Q: The target is thiamine biosynthesis protein ThiS from an unclassified Acidocella.

Target sequence: MGKTLTFFRRNLKGTTLTKLRLNVNDEPREVTAGASVAELLAELGLDTRKVAVERNREIVPRSTYAKVRLAEGDALEIVHFIGGG

Starting minibinder sequence: PVRIPAERGRRLLRVLAGAYLDPNIPEDRELFEKLDALLADIFDRLAKKSGDGYVALESFLRAFPESESVVRLMPGITVAQFARNAISVLRQ

A: The structures and binding changes discussed here all come from computer prediction, not from measurement.

Q: What does p.Ala19Gln do? In the binder's first helix, Ala19 only grazes target Val51, Ala52 and Arg62.

A: Predicted affinity decreases. Gln19 hydrogen-bonds to the backbone of target Val51 and rests against Arg62 and Phe81, so the contacts alone don't explain the loss. The starting sequence remains the working design.

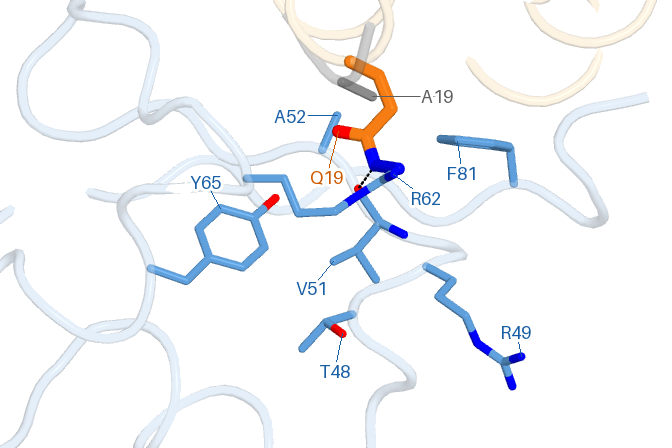
The site of p.Ala19Gln near target Val51, Arg62 and Phe81, with the old side chain gray, the new one orange and target residues blue. Only one of the repeated predictions is pictured each time, with dashes for its possible hydrogen bonds; the description keeps to bonds found in a majority of the models.

Q: Next door, binder Tyr20 hydrogen-bonds to the backbone of target Gly84 and lies against Gly85. What about p.Tyr20Gln?

A: Predicted affinity decreases sharply, and no reliable bound arrangement emerges. The ring may support the target's tail or the binder's own structure in a way glutamine cannot. Tyr20 stays.

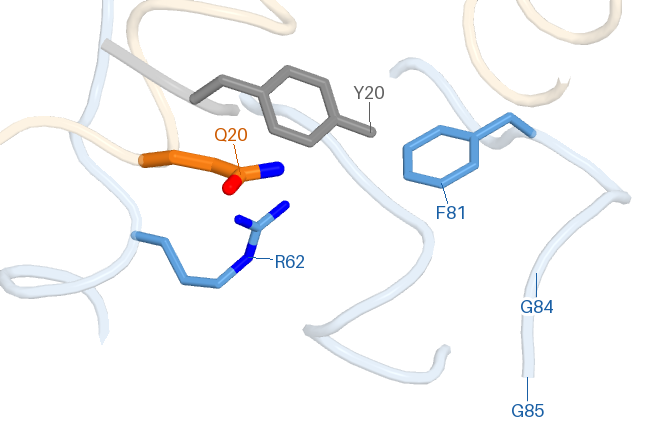
The edit p.Tyr20Gln, with target Arg62, Phe81, Gly84 and Gly85.

Q: How does p.Ala19Tyr fare, replacing the alanine that brushes target Val51, Ala52 and Arg62?

A: Predicted affinity increases, and the edit joins the working design. Tyr19 packs against target Arg49, Val51, Arg62 and Phe81, with hydrogen bonds to Arg62 and the Arg49 backbone. Binder Leu12 also gains contact with target Val79, and binder Val15 with Glu77. A broad ring probably fills this space between arginines and nonpolar groups better than alanine or flexible glutamine.

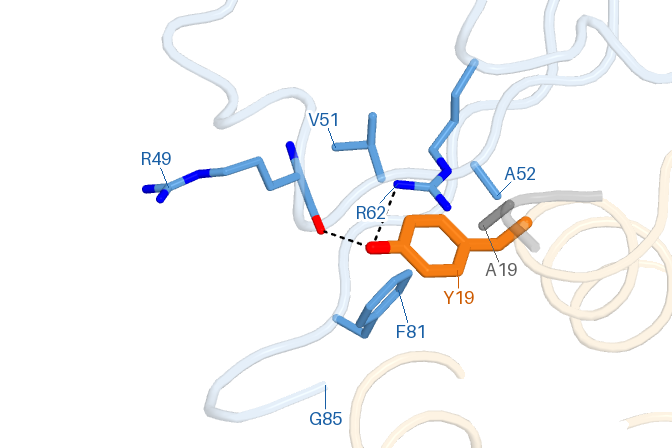
The edit p.Ala19Tyr among target Arg49, Val51, Arg62 and Phe81.

Q: Binder Leu16, also in the first helix, leans on target Phe81. What happens with p.Leu16Ile?

A: There is a decrease in predicted affinity, so leucine stays. Ile16 touches both target Val79 and Phe81, but binder Leu12 loses Val79 and binder Ser88 loses Phe81. Branching closer to the backbone may disturb the surrounding packing.

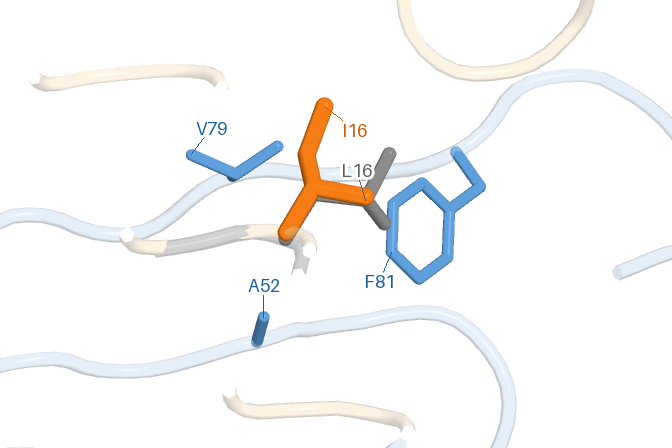
The edit p.Leu16Ile beside target Ala52, Val79 and Phe81.

Q: What of p.Val15Ile + p.Asn85Arg? Binder Val15 sits on the target's strands at Ala52, Val53, Glu54, Glu77 and Val79, while Asn85, in the binder's fourth helix, touches target Phe81.

A: The pair increases predicted affinity, and both edits are carried forward. Ile15 keeps valine's contacts and adds target Ile59, while Arg85 still lies on Phe81. An extra carbon may fill the nonpolar patch more fully, but neither edit can be credited alone.

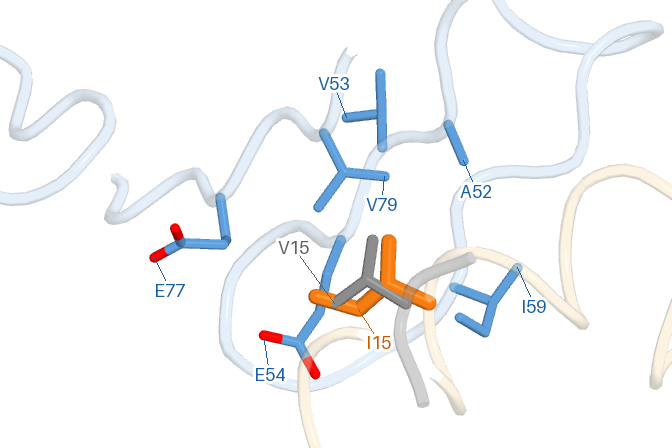
The p.Val15Ile site, with target Ala52, Val53, Glu54, Ile59, Glu77 and Val79.

Q: And p.Leu16Asn + p.Tyr20Leu? Binder Leu16 touches target Phe81, and Tyr20 has no stable target contact in the current working design.

A: A large decrease in predicted affinity follows, with no dependable model of the complex, and neither edit is kept. Polar asparagine probably suits the greasy surface poorly, though losing the tyrosine could also be responsible.

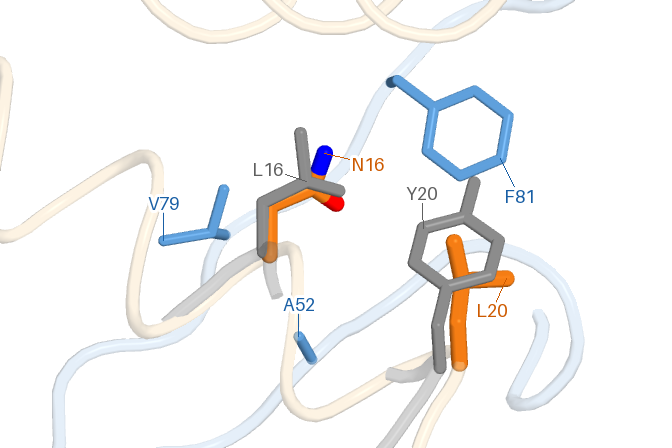
The edits p.Leu16Asn + p.Tyr20Leu, with target Ala52, Val79 and Phe81.

Q: In the binder's fourth helix, Val89 rests on target Val79. How does p.Val89Lys come out?

A: Predicted affinity decreases steeply, so valine remains. Lys89 finds no lasting partner, binder Arg85 and Ser88 leave target Phe81, and binder Gln92 loses its hydrogen bond to the backbone of target His80. New contacts form, including a salt bridge from binder Arg8 to target Asp26, but evidently don't compensate. A charge at this nonpolar spot seems to shift the binder's placement.

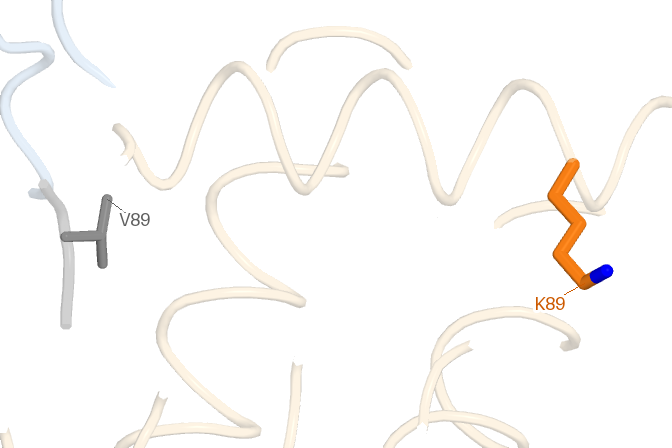
The edit p.Val89Lys, with the old binder overlaid on the new pose and no target residue near enough to draw.

Q: Arg11, in the binder's first helix, forms salt bridges with target Glu54 and Glu77 and lies against the like-charged Arg57. What does p.Arg11Trp give?

A: It greatly decreases predicted affinity, leaving the binder's placement uncertain. Tryptophan cannot form the salt bridges, and its bulky double ring may fit badly among these charged side chains. The edit is dropped.

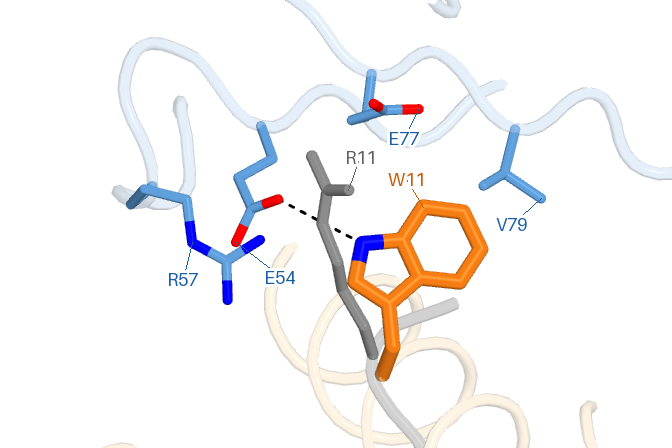
The edit p.Arg11Trp near target Glu54, Arg57, Glu77 and Val79.

Q: Binder Tyr19 now touches target Arg49, Arg62 and Phe81, hydrogen-bonding to both arginines. What about p.Tyr19Asp?

A: Predicted affinity decreases by a wide margin, and the model settles on no trustworthy complex. An acid might seem to suit two arginines, but aspartate is probably too short and polar to replace the ring's packing. Tyr19 is retained.

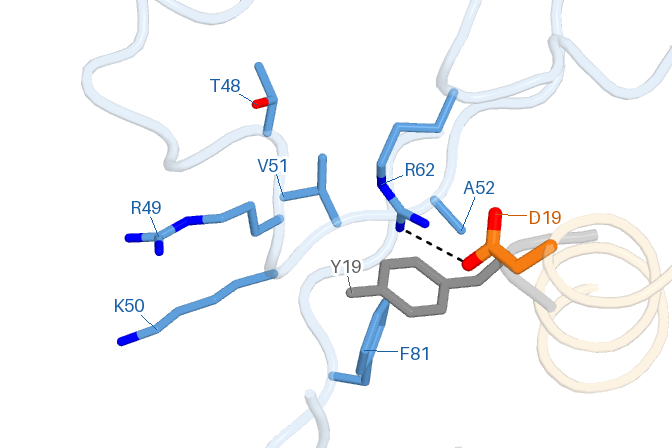
The edit p.Tyr19Asp, with target Arg49, Val51, Arg62 and Phe81.

Q: How about p.Arg11Tyr, at the binder arginine that bridges target Glu54 and Glu77 beside Arg57?

A: Predicted affinity is essentially unchanged, and the working design keeps arginine. Tyr11 hydrogen-bonds to target Glu54 and packs against Glu54, Arg57 and Glu77. That bond, plus relief from repulsion by Arg57, may offset the lost salt bridges. Tryptophan's problem therefore looks like more than missing charge.

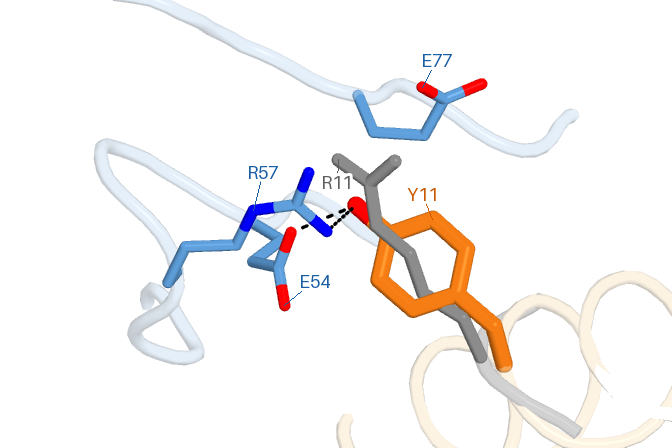
The edit p.Arg11Tyr, with target Glu54, Arg57 and Glu77.

Q: Binder Leu16 and Arg85 both contact target Phe81. What is the effect of p.Leu16Ala + p.Arg85Phe?

A: Together they decrease predicted affinity substantially and are set aside. Phe85 still meets target Phe81, but Ala16 only skims Ala52, Val79 and Phe81. A gap left by leucine is a plausible cause, although the two effects can't be separated.

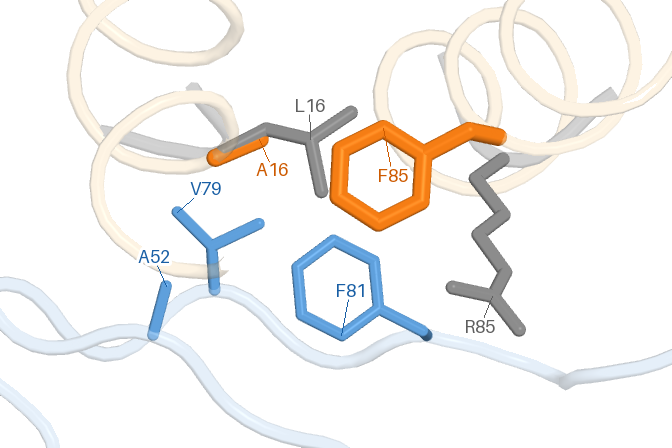
The edits p.Leu16Ala + p.Arg85Phe near target Ala52, Val79 and Phe81.

Q: Early in the binder's first helix, Arg8 forms a salt bridge with target Glu77. What follows from p.Arg8Gln?

A: Predicted affinity decreases, so Arg8 stays. Gln8 makes no consistent contact with the target, probably because it lacks both the reach and the charge to hold the glutamate.

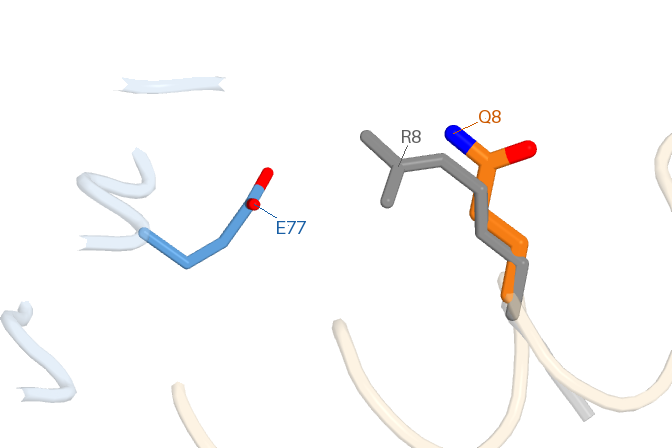
The edit p.Arg8Gln beside target Glu77.

Q: Arg84, in the binder's fourth helix, has no regular contact with the target. What does p.Arg84Glu do?

A: This variant shows an increase in predicted affinity and becomes the working design. Glu84 merely brushes the target's tail from Ile82 to Gly85, while binder Tyr19 regains contact with target Val51. Such light contacts don't clearly explain the gain, which may be indirect.

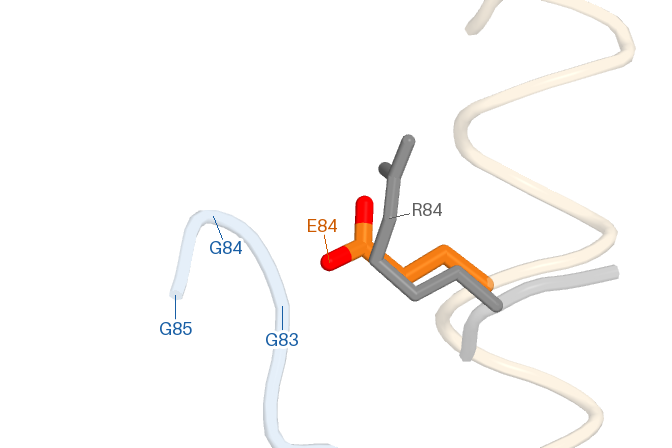
The edit p.Arg84Glu near target Gly83, Gly84 and Gly85.

Q: Binder Tyr20 now just grazes target Phe81. How does p.Tyr20Phe turn out?

A: Removing the hydroxyl decreases predicted affinity, and tyrosine is kept. Phe20 has no persistent target contact, and binder Tyr19 loses target Val51 again. Tyr20 may help position its neighbor despite touching so little itself.

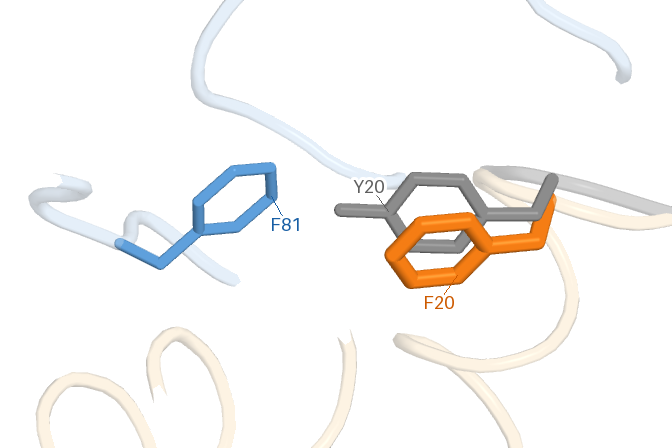
The edit p.Tyr20Phe, with target Phe81.

Q: Binder Ile15 is surrounded by target Ala52, Val53, Glu54, Ile59, Glu77 and Val79. What about p.Ile15Tyr?

A: The decrease in predicted affinity is large, and no credible bound structure results. A site that accommodates valine or isoleucine probably lacks room for a ring. Ile15 remains.

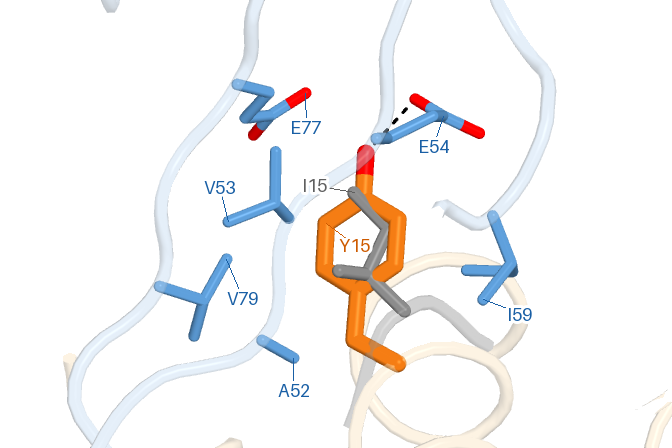
The edit p.Ile15Tyr among target Ala52, Val53, Glu54, Ile59, Glu77 and Val79.

Q: What comes of p.Arg72Lys + p.Ala80Glu? Neither binder residue, in the third and fourth helices respectively, steadily touches the target.

A: Predicted affinity holds about level. Neither new side chain engages the target, which likely explains the indifference, and the working design stays as it is.

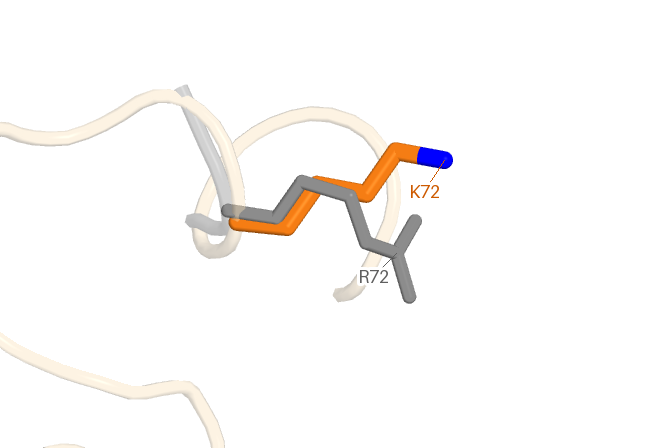
The p.Arg72Lys site, with no target residue close enough to show.

Q: Which design is best overall?

A: The one carrying p.Val15Ile + p.Ala19Tyr + p.Arg84Glu + p.Asn85Arg. Its predicted affinity is far above that of the starting design, and its interface is modelled with confidence.

Final sequence: PVRIPAERGRRLLRILAGYYLDPNIPEDRELFEKLDALLADIFDRLAKKSGDGYVALESFLRAFPESESVVRLMPGITVAQFAERAISVLRQ

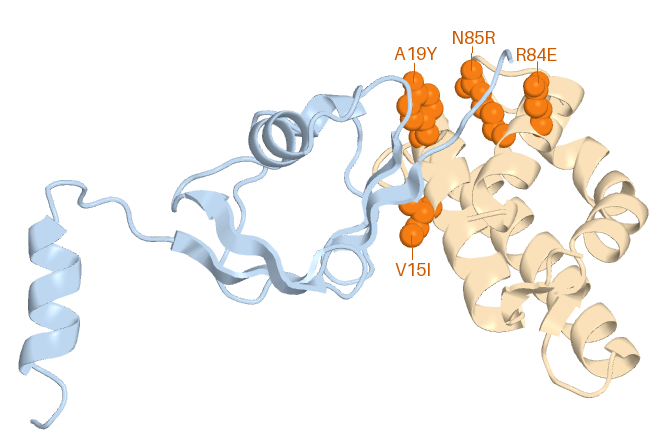
The whole final complex, with the target pale blue, the binder pale orange and side chains that differ from the start as orange spheres.

Q: What does this target want from a binder?

A: The predictions favor a first helix that matches both nonpolar and charged patches. It needs a compact aliphatic residue at binder position 15 over the target's strands, leucine at 16 against target Phe81, and tyrosine at 19 between target Arg49 and Arg62, with Tyr20 preserved beside it. Binder Arg8, Arg11 and Arg14 pair with target Glu54 and Glu77, although tyrosine serves about equally at 11 and position 14 is untested.

In the binder's fourth helix, the predictions favor nonpolar Val89 against target Val79 and Phe81, and glutamate over arginine at 84. Arg85 also lies on target Phe81, but its separate value is unknown.

They disfavor tyrosine at binder position 15, tryptophan at 11, glutamine at 8, glutamine or aspartate at 19, and lysine at 89. Every variant that replaces binder Leu16 or Tyr20 also lowers predicted affinity, even when the substitute is a close chemical relative.